Ranking nanobody variants against a Halomonas elongata enzyme

The target is the putative glutathione-dependent formaldehyde-activating enzyme of Halomonas elongata.

Target sequence: MLLEGSCHCGAVRFRVVSPHPYPFNRCYCSICRKTAGGGGYAINLSGDADTLVVHGAEHTSIYQAEIDGLTSPGERHFCSRCASALWVFDPRWPELVHPFASAIDSDLPRPPERVHLMLENKPDWVEIESREQDRCFAGYPDESIAEWHARLGLEEG

Starting nanobody, numbered sequentially along the chain: EVQLVESGGGLVQAGGSLRLFCAASGFTFRSYAMAWLRQAPGKRREWVASFSTAGRTWYADSVKDRFTISRDNAKNTVSLQMNSLKPEDTAIYFCARLPKDHQPYDYWGQGTQVTVSS

Co-folded model of the target and the binder:
């Protein structure tokens, strides 16, 4: 599936091909909560890094979190003009790029179940509207994005 | 079964060079991205360099411009040229096959020791 995304001010636009387009993963970790600026979580998609095309790349900036006193190689790309969170690229998994669902302008399919992860970092004011089929994890889930799609027969490609 | 066997480690003085090799078998080598990791005494294993299936390379900041990762699909090998070695580079070096999705690394070798004397 071709995903098309942009920042709010329009300075950055991008496209990427994803076999895993369902926005099912809600990550409540402190990095996602603080860098996304939304309702307490972020949704990371998965795409083929070799298919990423960026227009306005000179208007992107990179944030690398410090974890246990060390700078993570993971790169959080955002618009330097409007601060929109756009995608994550981690050179430890160079075949993948993780656009934020919030940056995608093209239609995304509705997930039949959701995963709520990193709930140990969720502040009390954030309420989870979980459904019966949703899965909740204090830390990392037991499935990758690819494994979730494969289990449900939702892979596109 | 997947096997990764590292070689080429040894003792070298600061400022010197070494080249590490990794022989891969038991999988379709060209279909996987490959990496080098290292583990210093008393420290966690850290990522050093990656080589994608598309031929692109990345390096940890601590080794950038001193180390070069290379791959030979005909010989099923990945190598690491290490120049301008520092005592901080002292570690066991591991060759790793990268998983095809975003999950923990699942295959690496037994490692080869690199010791850099001051």
């Amino acid at each position: 599936m071709l995903l098309e995304g942009s920042c709010h001010c329009g300075a950055v636009r991008f496209r990427v091909v994803s076999p895993h387009p369902y926005p099912f993963n809600r990550c409540y970790c402190s990095i996602c909560r603080k860098t996304a600026g939304g309702g307490g979580y972020a949704i990371n998609l998965s795409g083929d890094a070799d298919t990423l095309v960026v227009h306005g790349a000179e208007h992107t900036s990179i944030y690398q979190a410090e974890i246990d006193g060390l700078t993570s190689p993971g790169e959080r790309h955002f618009c330097s003009r409007c601060a929109s969170a756009l995608w994550v690229f981690d050179p430890r998994w160079p075949e993948l790029v993780h656009p934020f669902a919030s940056a995608i302008d093209s239609d995304l399919p509705r997930p039949p179940e959701r995963v709520h992860l990193m709930l140990e970092n969720k502040p009390d004011w954030v309420e989870i509207e979980s459904r019966e089929q949703d899965r909740c994890f204090a830390g990392y889930p037991d499935e990758s994005i690819a494994e979730w799609h494969a289990r449900l027969g939702l892979e596109e490609g | 079964e997947v096997q990764l066997v590292e070689s080429g480690g040894g003792l070298v003085q600061a400022g010197g060079s070494l080249r590490l090799f990794c022989a891969a078998s038991g999988f379709t080598f060209r279909s996987y991205a490959m990496a080098w990791l290292r583990q210093a005494p008393g420290k966690r294993r850290e990522w050093v360099a990656s080589f994608s299936t598309a031929g692109r390379t990345w390096y940890a900041d601590s080794v950038k411009d001193r180390f070069t990762i290379s791959r030979d699909n005909a010989k099923n090998t990945v190598s690491l040229q290490m120049n301008s070695l520092k005592p901080e580079d002292t570690a066991i070096y591991f060759c790793a096959r990268l998983p095809k999705d975003h999950q923990p690394y699942d295959y690496w070798g037994q490692g080869t020791q690199v010791t850099v004397s001051s």

All structures and outcomes here are computed predictions, untested by experiment.

Would one expect K100M, in the binder's CDR3 loop, to weaken binding relative to the starting design?

Prediction: Yes, much weaker binding is expected. Lys100 only grazes target Leu96, yet with uncharged methionine there the binder cannot be placed reliably. So slight a contact does not explain the loss. The starting design remains the template, the best design so far, from which each candidate is made.

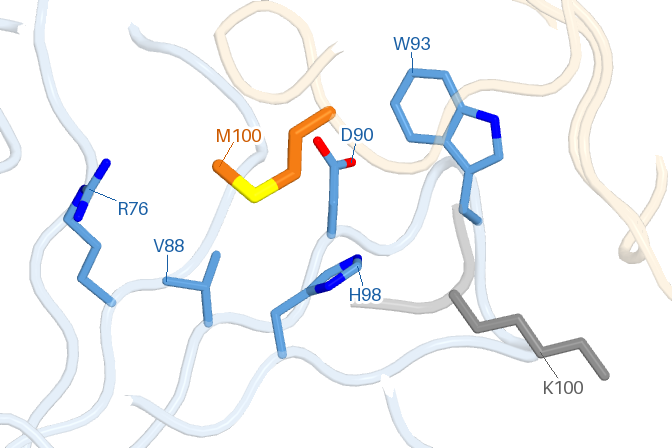
K100M near target Asp90, Trp93 and His98, with the old binder overlaid on the new pose, the old side chain gray, the new one orange and target residues blue. In every panel, a dashed line is a polar contact in that particular model; a bond that most other predictions lack is treated as absent in the text.

Is A54S, in CDR2, likely to gain or lose affinity?

Prediction: It is expected to gain affinity. Ala54 hardly reaches target Asp50, whereas Ser54 hydrogen bonds to it. The hydroxyl probably helps by giving this acidic helix residue a partner while adding little bulk. This candidate becomes the template.

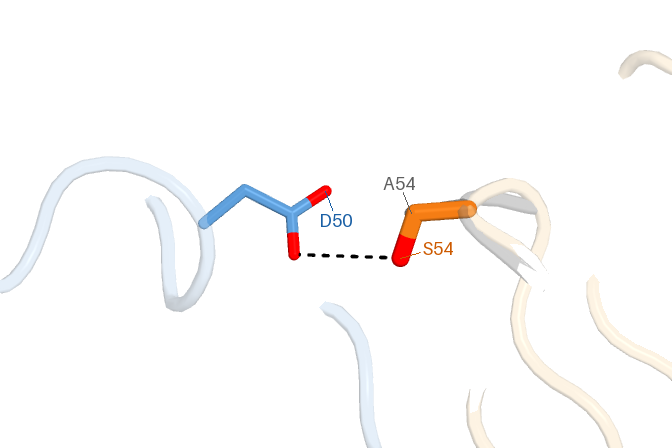
A54S beside target Asp50.

How does the CDR2 swap W58T affect binding?

Prediction: Very unfavourably, with modelled binding far below the template's. Trp58 lies against target Phe89, Pro91 and Pro94. Thr58 keeps the prolines and hydrogen bonds to the Pro91 backbone, but loses Phe89, and the binder shifts. Its Ser52 and Ser54 gain hydrogen bonds to target Glu95, while Ala33 and the Thr53 backbone let go of that residue and Ser50 loses its bond to Pro91. New polar contacts apparently cannot replace a broad aromatic face.

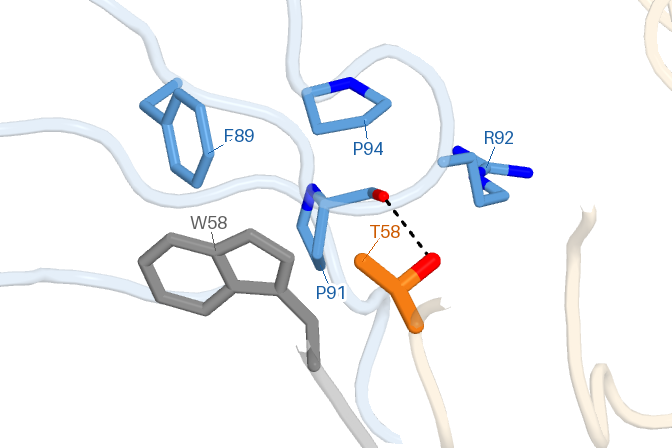
W58T with target Phe89, Pro91, Arg92 and Pro94.

Would the S54I candidate bind less well than the template?

Prediction: Yes, it is predicted to bind far less well. This CDR2 swap removes the hydroxyl that bonds to target Asp50, and no dependable complex emerges. A bulky hydrophobic group probably suits that carboxylate's surroundings less than either serine or alanine does.

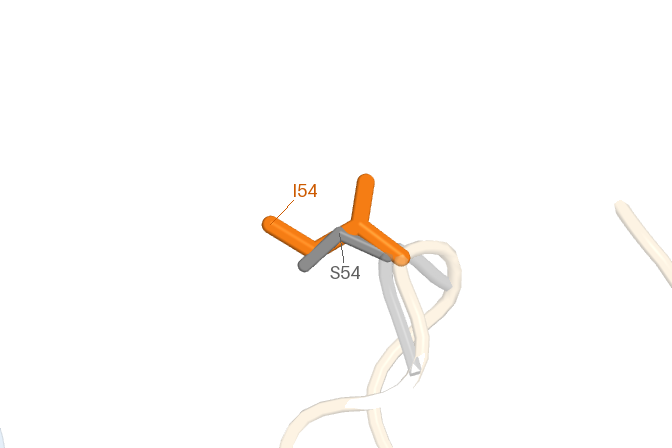
S54I, with the old binder overlaid on the new pose and no target residue near enough to draw.

In deciding what to keep, should we expect A33V, in CDR1, to bind worse than the template?

Prediction: Yes, computed binding is far worse. Ala33 rests against target Glu95, and with valine the binder's placement becomes uncertain. There may be room here for a methyl group but not for a branched side chain.

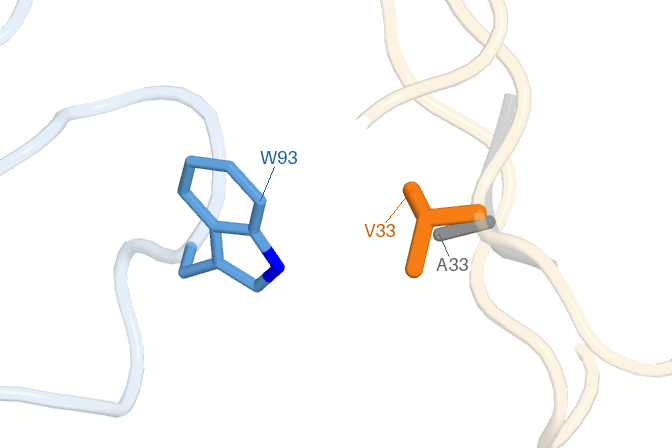
A33V near target Trp93, with the old binder superimposed on the new pose.

Would one anticipate weaker binding from Q103Y, in CDR3?

Prediction: Yes, weaker binding is anticipated. Gln103 uses its backbone to hydrogen bond to target Trp93, and Tyr103 trades that bond for packing. Nearby, binder Asp101 leaves target Ser144, Ala146 and the like-charged Glu147 for His20. The ring seems to rearrange the loop at a cost that extra packing does not repay.

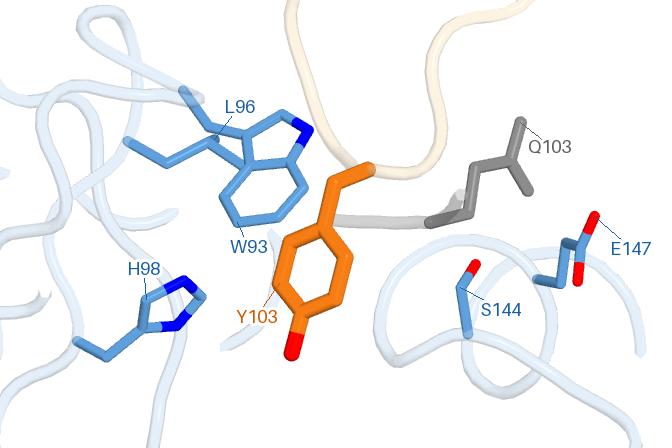
Q103Y among target Trp93, Leu96, His98, Ser144 and Glu147.

Is affinity likely to rise or fall with S50T, in CDR2?

Prediction: It is expected to fall sharply. Ser50 hydrogen bonds to the backbone of target Pro91. Threonine also has a hydroxyl, yet gives no trustworthy binding arrangement, which suggests that its extra methyl crowds the site.

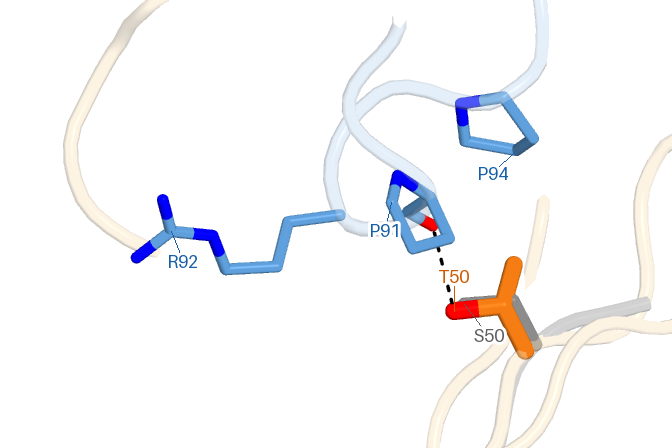
S50T beside target Pro91, Arg92 and Pro94.

What effect does W58Y have on binding?

Prediction: A mildly favourable one, as modelled binding improves slightly. In CDR2, Tyr58 covers target Phe89, Pro91 and Pro94 as tryptophan does, and binder Ser50 gains contact with Pro94. Set beside the threonine result, this suggests that the patch favors an aromatic face and that a single ring suffices. Tyr58 joins Ser54 in the template.

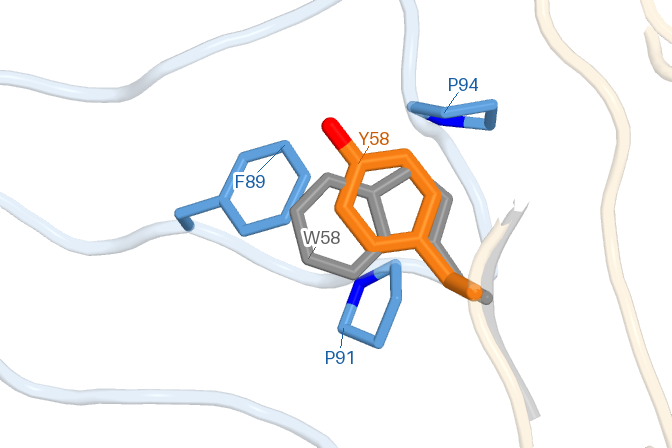
W58Y against target Phe89, Pro91 and Pro94.

Would a candidate combining F51V in CDR2 with D101L and H102L in CDR3 bind less well than the template?

Prediction: Yes, it is predicted to bind less well. Phe51 has no steady target contact, and Val51 only brushes Pro94. Leu101 gives up aspartate's hydrogen bond to target Ser144 and its like-charge pairing with Glu147, settling against His20, Ile145 and Ala146. Leu102 keeps histidine's contacts with target Trp93 and His98 and adds Leu96. Binder Gln103 gains a bond to the Ala146 backbone, while binder Tyr105 stops packing against Arg92. The losses may outweigh the added hydrophobic contact, but no single swap can be blamed.

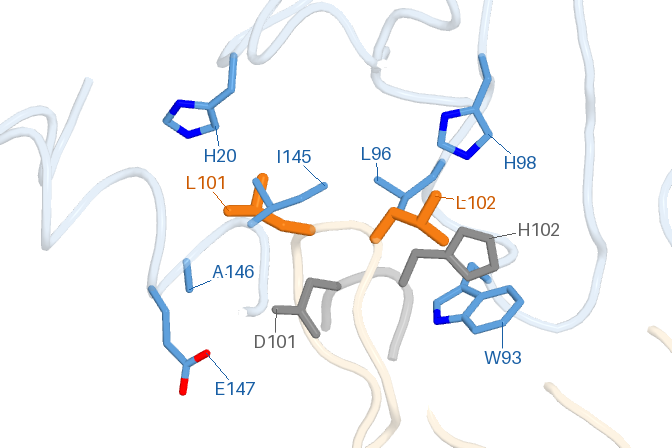
D101L and H102L with target His20, Trp93, Leu96, His98, Ile145 and Ala146.

Should F51K and S52Y in CDR2, together with P99L in CDR3, leave binding worse than the template's?

Prediction: Yes, far worse binding is expected. In the template, Ser52 sits against target Pro94, Pro99 skims target Trp93, and Phe51 has no lasting partner. The candidate finds no convincing fit. A new charge at 51, crowding at 52 or a looser loop without proline could each contribute.

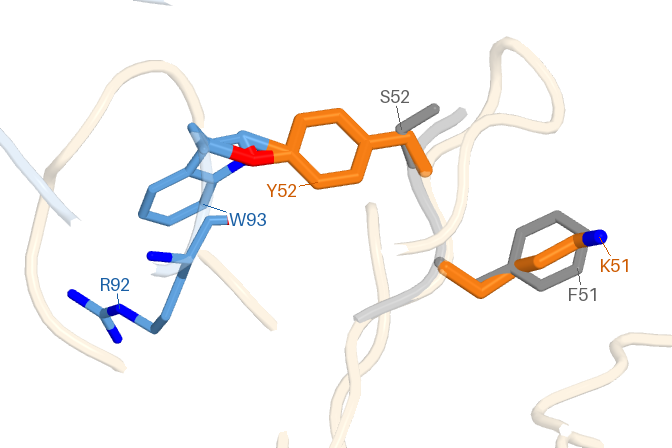
S52Y and F51K near target Arg92 and Trp93, with the old binder overlaid on the new pose.

Would one anticipate weaker binding from the CDR3 pair K100H and Q103S?

Prediction: Yes, much weaker binding is anticipated. The template's Lys100 lightly touches target Leu96 and its Gln103 backbone bonds to target Trp93, but the candidate's contacts are too uncertain to read. Serine could in principle keep a backbone bond, and the K100M result casts suspicion on losing the lysine, though this pair does not separate the effects.

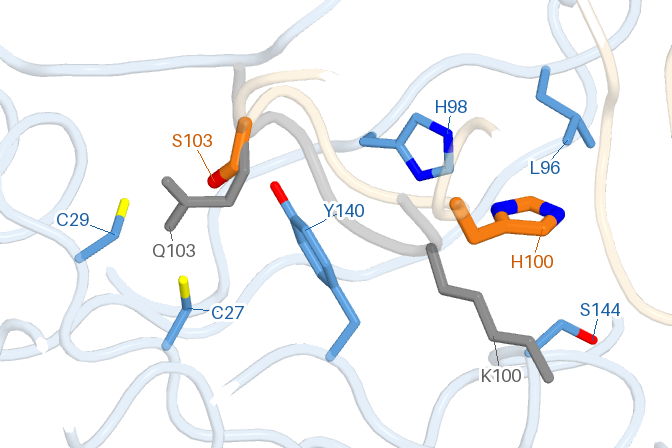
Q103S and K100H near target Leu96, His98, Tyr140 and Ser144, with the old binder superimposed on the new pose.

Is the S50A candidate likely to gain or lose affinity?

Prediction: It is expected to lose affinity. Ser50 in CDR2 bonds to the target's Pro91 backbone and lies against Pro94. Ala50 instead meets target Arg92, with the binder sitting differently. Since threonine also fares poorly, the site appears to need both a hydroxyl and small size.

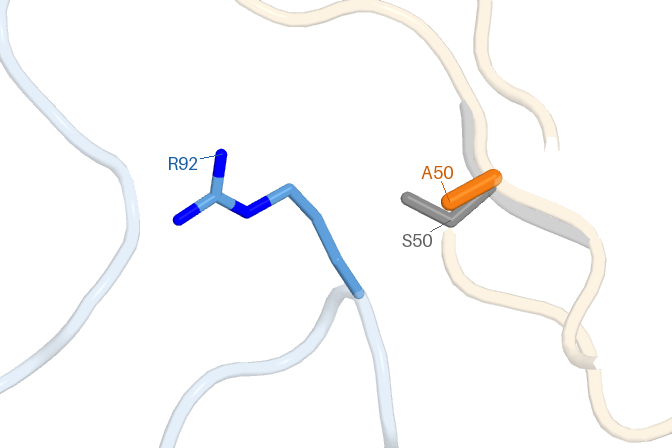
S50A beside target Arg92, with the old binder overlaid on the new pose.

How do F51I in CDR2 and L98V and Q103A in CDR3 together affect binding?

Prediction: Favourably, as computed binding improves. Ile51 makes glancing contact with target Pro94, and Val98 packs against target Trp93 where leucine meets Pro94. Ala103 retains the backbone bond to Trp93, which evidently needs no glutamine side chain. Binder His102 loses contact with target His98. Smaller side chains may let CDR3 settle around Trp93, but the credit belongs to the group, and all three swaps enter the template.

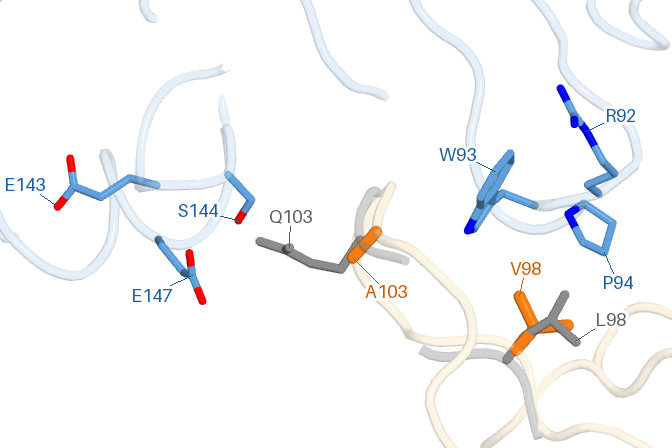
L98V and Q103A with target Arg92, Trp93, Pro94 and Ser144.

Would a candidate with I51F, V98L and Y105H bind less well than this template?

Prediction: Yes, it is predicted to bind far less well, with no reliable placement. Tyr105 in CDR3 bonds to the target's Arg92 backbone and lies against Arg92 and Trp93, a reach that the shorter histidine may lack. The reversals at 51 and 98 also replace residues that touch target Pro94 and Trp93, so the cause is not isolated.

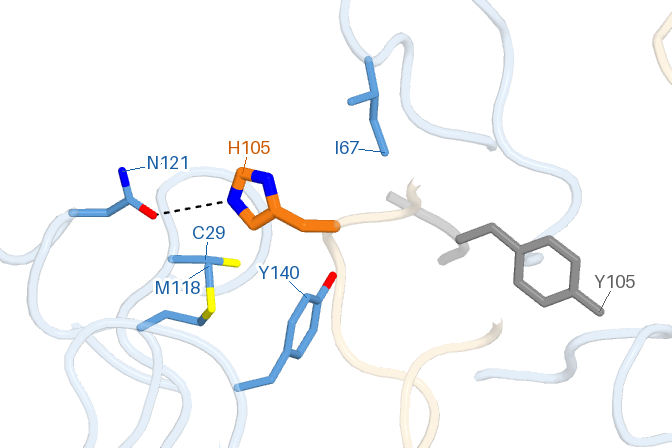
Y105H near target Cys29, Ile67, Met118 and Tyr140, with the old binder superimposed on the new pose.

Should we expect S50G, combined with I51F and V98L, to bind worse than the template?

Prediction: Yes, modelled binding is far worse, and the complex is poorly defined. Glycine lacks the hydroxyl that links binder Ser50 to target Pro91, and it may loosen CDR2. That fits the alanine result, although losing Ile51 by target Pro94 and Val98 by target Trp93 may also matter.

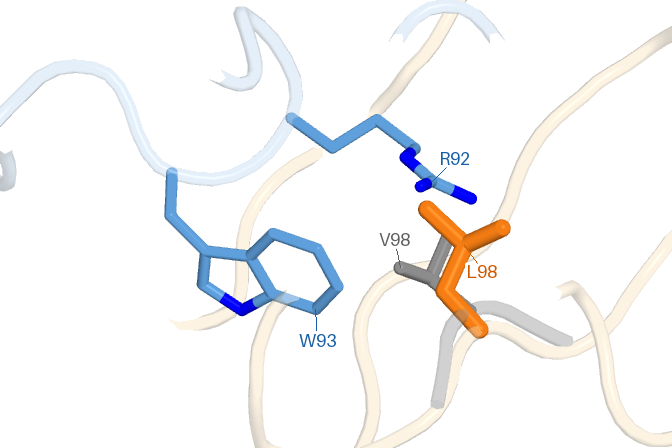
V98L near target Arg92 and Trp93, with the old binder overlaid on the new pose.

The best design overall carries F51I, A54S, W58Y, L98V and Q103A. It ranks far above the start, and its interface is predicted with confidence.

Final sequence: EVQLVESGGGLVQAGGSLRLFCAASGFTFRSYAMAWLRQAPGKRREWVASISTSGRTYYADSVKDRFTISRDNAKNTVSLQMNSLKPEDTAIYFCARVPKDHAPYDYWGQGTQVTVSS

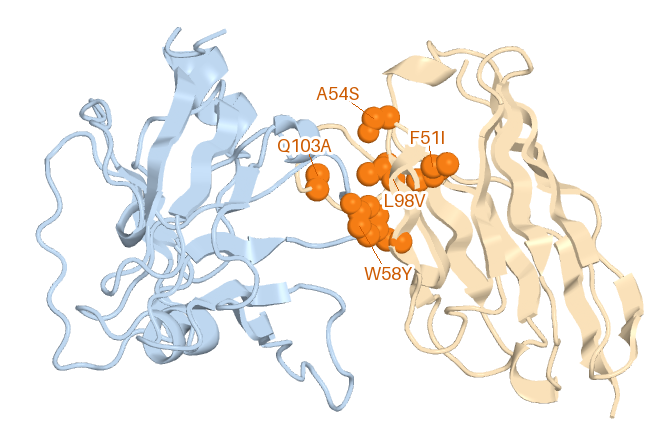
The final complex, with the target pale blue, the binder pale orange and side chains that differ from the start as orange spheres.

The predictions favor a binder that fits closely around the target loop from Pro91 to Glu95. Aromatic side chains supply much of the packing: binder Trp47 against Pro73, Pro91 and Arg92, binder Tyr58 against Phe89, Pro91 and Pro94, and binder Tyr105 against Arg92 and Trp93. Small hydroxyl residues supply hydrogen bonds, from Ser50 to the target's Pro91 backbone, Thr53 to target Glu95, and Ser54 to target Asp50, which also forms a salt bridge with binder Arg56. Target Trp93 is met by the binder's Val98, His102 and Ala103 backbone, with Ile51, Val98 and Ala103 favored as a set.

The predictions also favor keeping binder Ala33 small and retaining Lys100, and more tentatively Asp101 with its bond to target Ser144. They argue against branching at binder positions 33, 50 and 54, losing the hydroxyl at 50 or the ring at 58, and placing a bulky ring at 103.